Q: The target is a DUF985 domain-containing protein: MSSLSAKKVKEILNLEPLQGEGGWFVQTYAATETIAAGQFGDNRYNGPRSTSTAIYYLLEPDTFSEMHCLASDEVFHHYLGGAVEMLQLHPDGRSETILIGPDLAAGQRPQVLVPRGVWQGSRLLQAEGFALLGCTVSPGFEFADYQSAPREELIAKWPNEAESIAKLTRG

The starting nanobody is: QLQLVESGGGLVQAGGSMRLSCAASGFSLSGSAGWHRQAPGKQRELVAKIFGGGTYYDDSVKGRFTISRDNTKNTVYLQMNSLKVEDTAVYYCAANDIFSIDYKKYWGQGTQVTVSS

A: All structures and outcomes here are computed predictions, with no binding measured.

Q: What does Gly52Asn do in the binder's CDR2?

A: It is predicted to boost binding and becomes the reference, the design that subsequent trials build on and are compared with. Glycine offers only a backbone hydrogen bond to target Ser148. Asparagine keeps it and adds bonds to target Glu66, Ser148 and the Ala149 backbone, so its amide seems well suited to this polar patch.

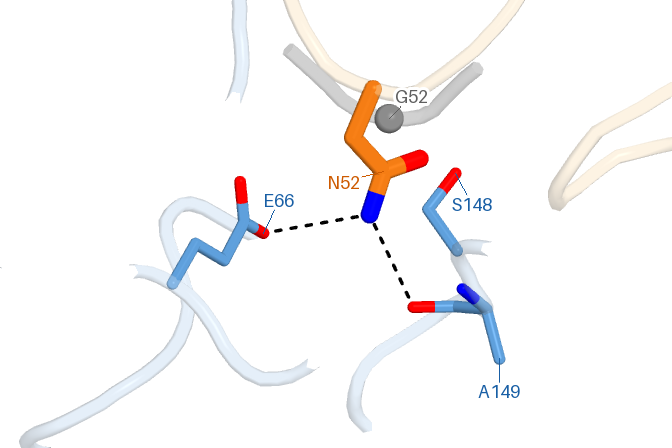
Gly52Asn, with the old residue gray, the new one orange, and target Glu66, Ser148 and Ala149 blue. Only one of the repeated predictions is pictured each time, with dashes for its possible hydrogen bonds; a bond that most other predictions lack is treated as absent in the text.

Q: How about Asp97Leu + Ile98His in CDR3?

A: The pair ranks higher and is carried forward. Leu97 grazes target Gln147, whereas aspartate has no steady partner. Position 98 trades contact with target Trp119 for packing against Ala149 and a hydrogen bond to Glu153, on a target helix. Either substitution could be responsible.

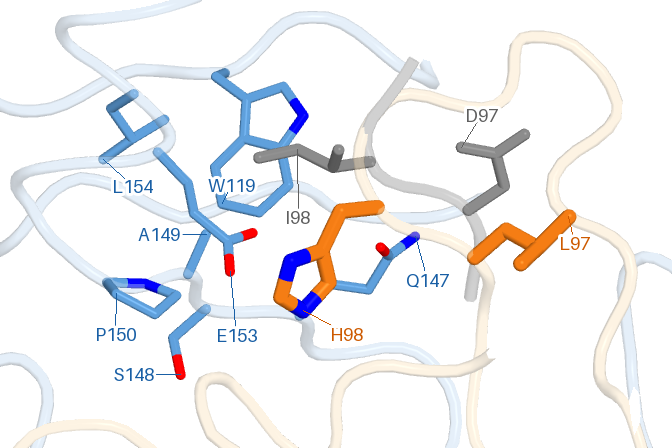
Asp97Leu + Ile98His beside target Trp119, Gln147, Ala149 and Glu153.

Q: And His98Ile alone, keeping Leu97?

A: The modelled interaction gets much weaker, so His98 stays. Isoleucine only brushes target Ala149 and Glu153, and its side chain cannot hydrogen-bond. Histidine's contacts appear to matter in this particular sequence background.

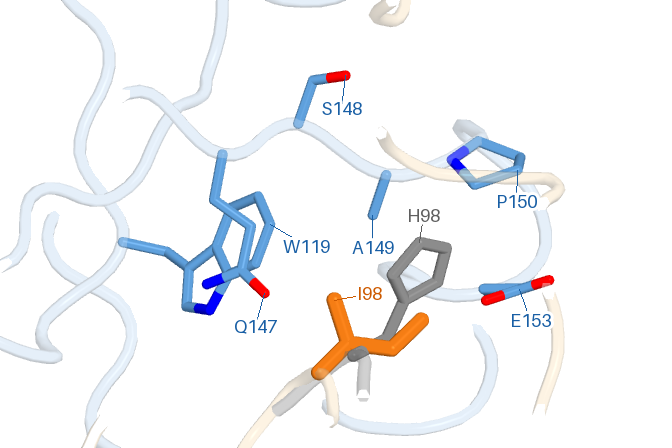
His98Ile near target Ala149 and Glu153.

Q: What happens with Lys49Asn + Asn96Gly, in CDR2 and CDR3?

A: This scores far below the reference and is dropped. Lys49 hydrogen-bonds to the backbone of target Phe143, Ala144 and Tyr146, while the shorter asparagine reaches only Phe143. Gly96 loses most of the packing against target Gln147. Shorter reach or a floppier CDR3 could each contribute.

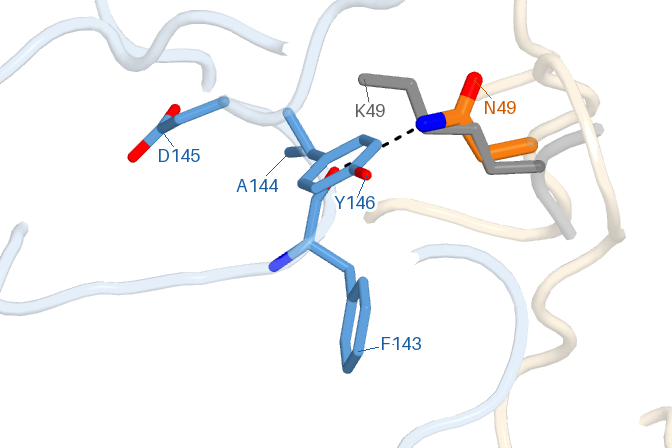
Lys49Asn alongside target Phe143, Ala144 and Tyr146.

Q: What about Tyr103Phe in CDR3?

A: Predicted binding is essentially unchanged, and the reference keeps tyrosine. Removing the hydroxyl costs hydrogen bonds to the backbone of target Arg116 and Gly117, but the ring gains contact with target Arg44, Cys69, Leu70 and Ala71. Broader packing may offset the lost bonds.

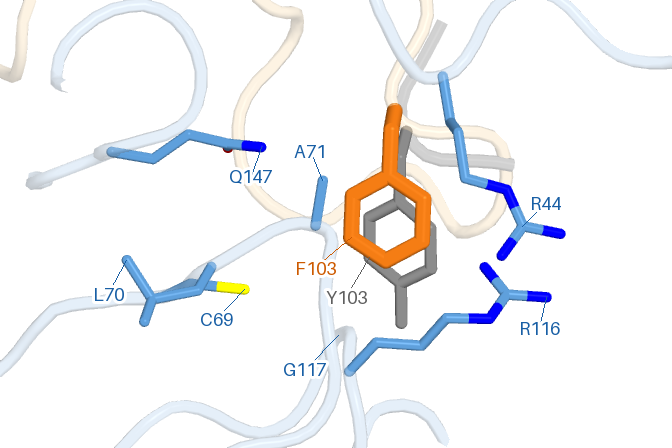
Tyr103Phe among target Arg44, Cys69, Leu70, Ala71, Arg116 and Gly117.

Q: How does Phe99Tyr + Ile101Val fare in the same loop?

A: It ranks far lower and is set aside. Phe99 nestles against target Trp119, Ala149, Glu153, Leu154 and Trp158. Tyrosine hydrogen-bonds to Glu153 but leaves Trp119, Ala149 and Leu154, while Val101 preserves the contact with target Pro91. A hydroxyl may fit this largely hydrophobic site poorly, though the trial cannot separate the substitutions.

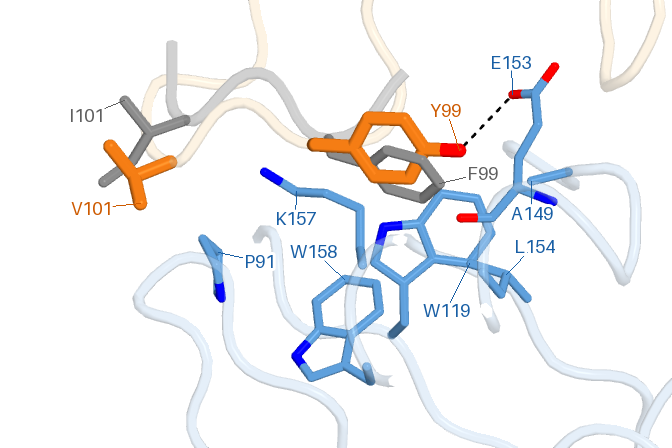
Phe99Tyr + Ile101Val with target Pro91, Trp119, Glu153, Leu154 and Trp158.

Q: And Gly31Asn + Tyr103Met, spanning CDR1 and CDR3?

A: Predicted binding is reduced, so neither is kept. Asn31 touches target Ala149 but lacks glycine's backbone bond to Ser148. Met103 lies against target Cys69, Ala71 and Gly117 without tyrosine's hydrogen bonds. Binder Ser32 also loses a bond to target Ser148, so the cost may be spread over several positions.

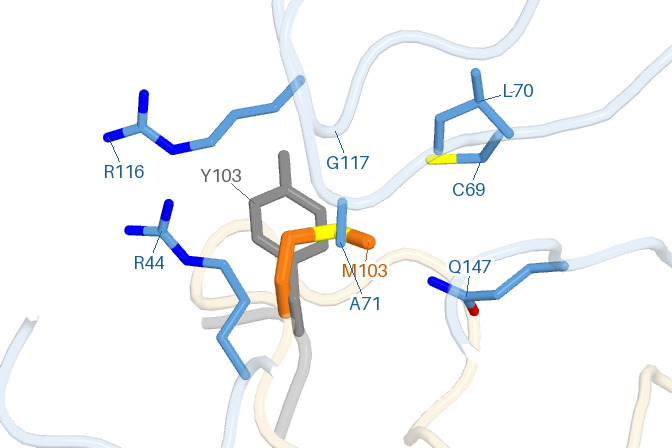
Tyr103Met near target Cys69, Ala71, Arg116 and Gly117.

Q: What does Leu97Thr do in CDR3?

A: It is predicted to diminish binding, and leucine remains. Leu97 only skims target Gln147, and threonine has no steady target contact. So small a difference in contacts does not explain the result.

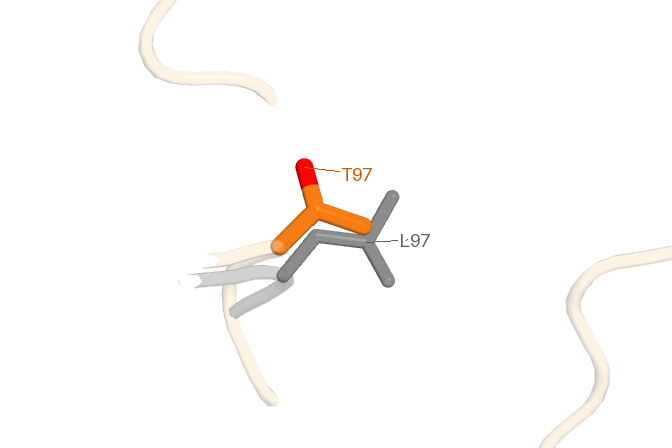
Leu97Thr, with no target residue close enough to be drawn.

Q: What comes of Lys49Met + His98Ile + Tyr103Phe?

A: The combination scores above the reference and replaces it. Met49 exchanges lysine's hydrogen bonds for packing against target Phe143 and Ala144. Phe103 spreads across the target patch around Leu70, Ile98 gives up the bond to target Glu153, and binder Ser32 gains bonds to target Tyr146 and Ser148.

Individually, His98Ile ranks far lower and Tyr103Phe about level, which suggests that Met49, or its interplay with them, makes the difference. Methionine may retain lysine's reach without the cost of burying a charge, but no trial tests it alone.

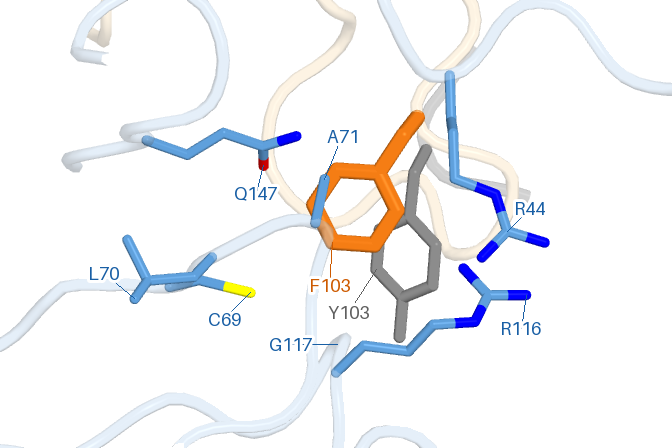
Tyr103Phe beside target Arg44, Cys69, Leu70, Ala71 and Gln147.

Q: How about Ser32Phe + Phe99Arg + Ser100Arg, in CDR1 and CDR3?

A: It ranks far lower, and the reference stands. The variant cannot be placed reliably on the target, so its contacts are unknown. Plausibly, phenylalanine disrupts Ser32's bonds to target Tyr146 and Ser148, and charged arginine suits Phe99's hydrophobic site badly. Arg100 also adds bulk where serine just grazes target Gln147.

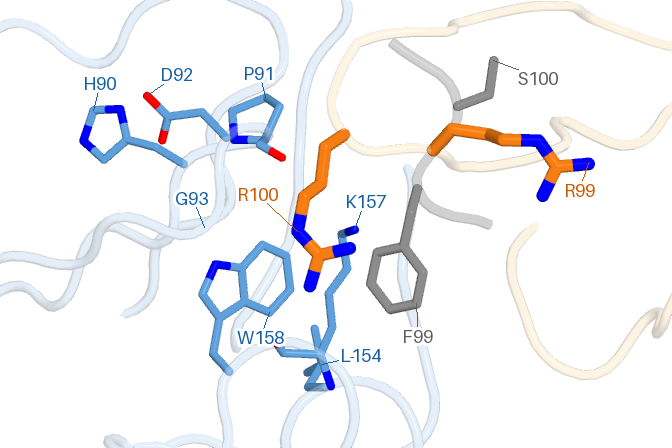
Phe99Arg + Ser100Arg, laid onto the earlier design's pose, near target Pro91, Leu154, Lys157 and Trp158.

Q: And Ser28Asn + Gly31Ser + Phe103Met, in those same loops?

A: This scores about level with the reference and is not adopted. Asn28 turns a faint contact with target Glu153 into a hydrogen bond, and Ser31 retains the backbone bond to target Ser148. Met103 loses target Arg44 and Leu70, while binder Ser32 sheds some bonds. Gains and losses may cancel.

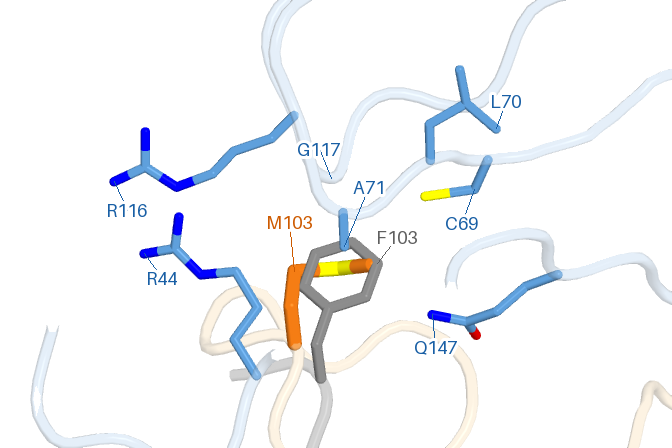
Phe103Met among target Arg44, Cys69, Leu70, Ala71 and Gln147.

Q: What is the effect of Leu97Phe + Ile98Val in CDR3?

A: The modelled interaction gets weaker, so the pair is dropped. Both positions touch the target only lightly, before and after. Elsewhere, binder His36 loses its packing with target Asn46, as does binder Asn96 with target Gln147, hinting at an indirect shift in fit.

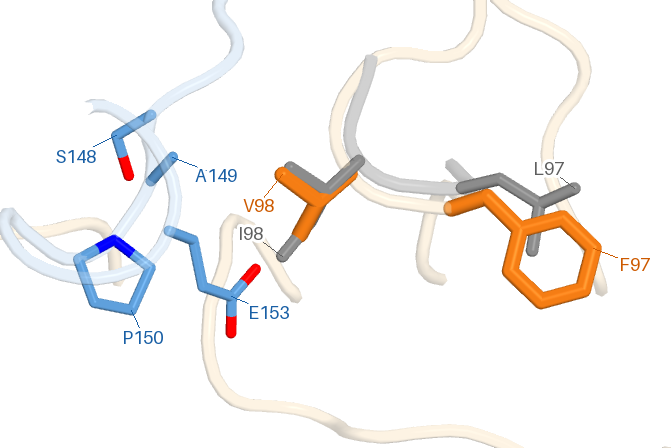
Leu97Phe + Ile98Val near target Ala149, Pro150 and Glu153.

Q: What about Met49Lys + Asn52Gly + Phe103Glu?

A: Predicted binding is sharply reduced, leaving the reference in place. No dependable arrangement of the complex emerges, so only the old contacts offer clues. Glycine removes the amide that bonds to target Glu66, lysine restores a charge beside target Phe143, and glutamate brings another to the mostly nonpolar patch around target Leu70. Any of these may contribute.

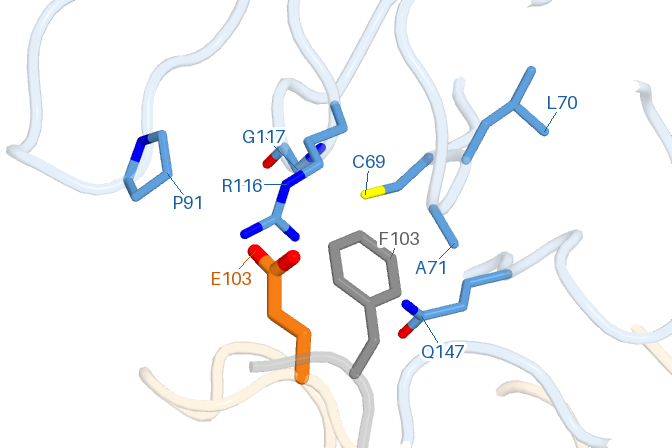
Phe103Glu with target Cys69, Leu70, Ala71 and Arg116.

Q: How does Phe51Leu fare in CDR2?

A: The modelled interaction gets stronger, making this the reference. Leucine touches target Gly20, Phe143 and Tyr146, just as phenylalanine does. The gains lie nearby: binder Thr55 forms a backbone bond with target Gly20, and binder Tyr56 and Tyr57 engage target Gln19. The smaller side chain may let CDR2 settle closer, outweighing lost CDR1 contacts with target Ser148 and Pro150.

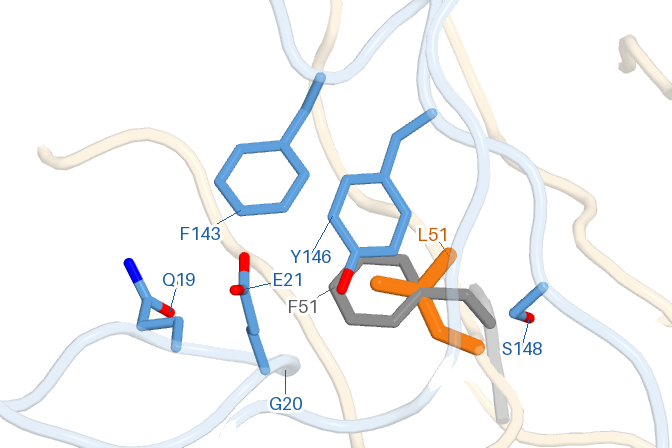
Phe51Leu beside target Gln19, Gly20, Phe143 and Tyr146.

Q: And Lys105Phe in CDR3?

A: It scores far below the reference, so lysine stays. Phenylalanine rests against target Asn46 and Ala144 but cannot reproduce lysine's hydrogen bond to the Ala144 backbone. Binder Leu51 and Thr55 also lose target Gly20, suggesting that the ring shifts how the nanobody sits.

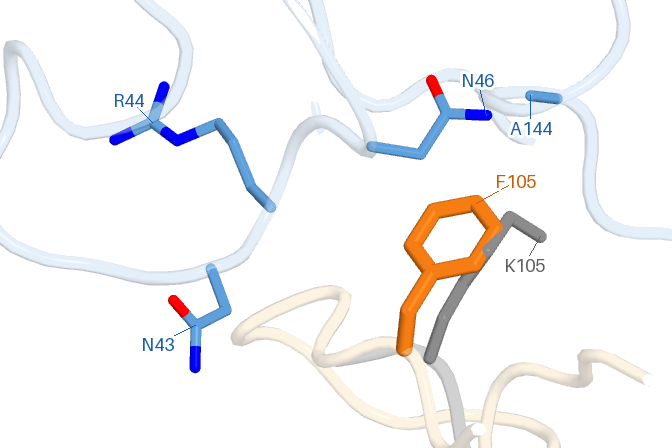
Lys105Phe near target Asn46 and Ala144.

Q: Which design ranks highest overall?

A: The one carrying Lys49Met + Phe51Leu + Gly52Asn + Asp97Leu + Tyr103Phe, which scores far above the start. Its sequence is: QLQLVESGGGLVQAGGSMRLSCAASGFSLSGSAGWHRQAPGKQRELVAMILNGGTYYDDSVKGRFTISRDNTKNTVYLQMNSLKVEDTAVYYCAANLIFSIDFKKYWGQGTQVTVSS

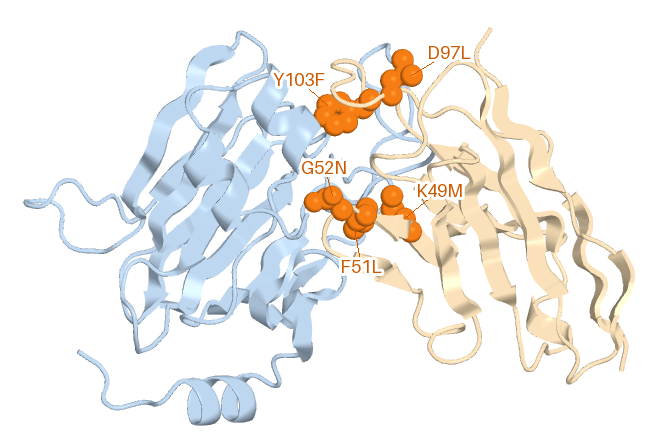
The final complex, with the target pale blue, the binder pale orange and side chains that differ from the start as orange spheres.

Q: What does this target want from a binder?

A: In CDR2, the predictions favor asparagine at 52, hydrogen-bonding to target Glu66 and Ser148, and leucine over phenylalanine at 51, with binder residues 55 to 57 meeting target Gln19 and Gly20. Single substitutions support both choices. A long side chain at 49 seems to suit target Phe143, though that evidence comes from combinations.

In CDR3, they favor Phe99 against target Trp119, Leu154 and Trp158, a large uncharged residue at 103 near target Ala71 and Gly117, and Lys105 bonding to the backbone of target Ala144. Leucine outranks threonine at 97 for unclear reasons, and the preference at 98 appears to depend on the surrounding sequence.

They argue against phenylalanine at 105 and, less certainly because the substitutions come in groups, against polar or charged groups at 99, a negative charge at 103, a bulky residue at 32 and glycine at 96.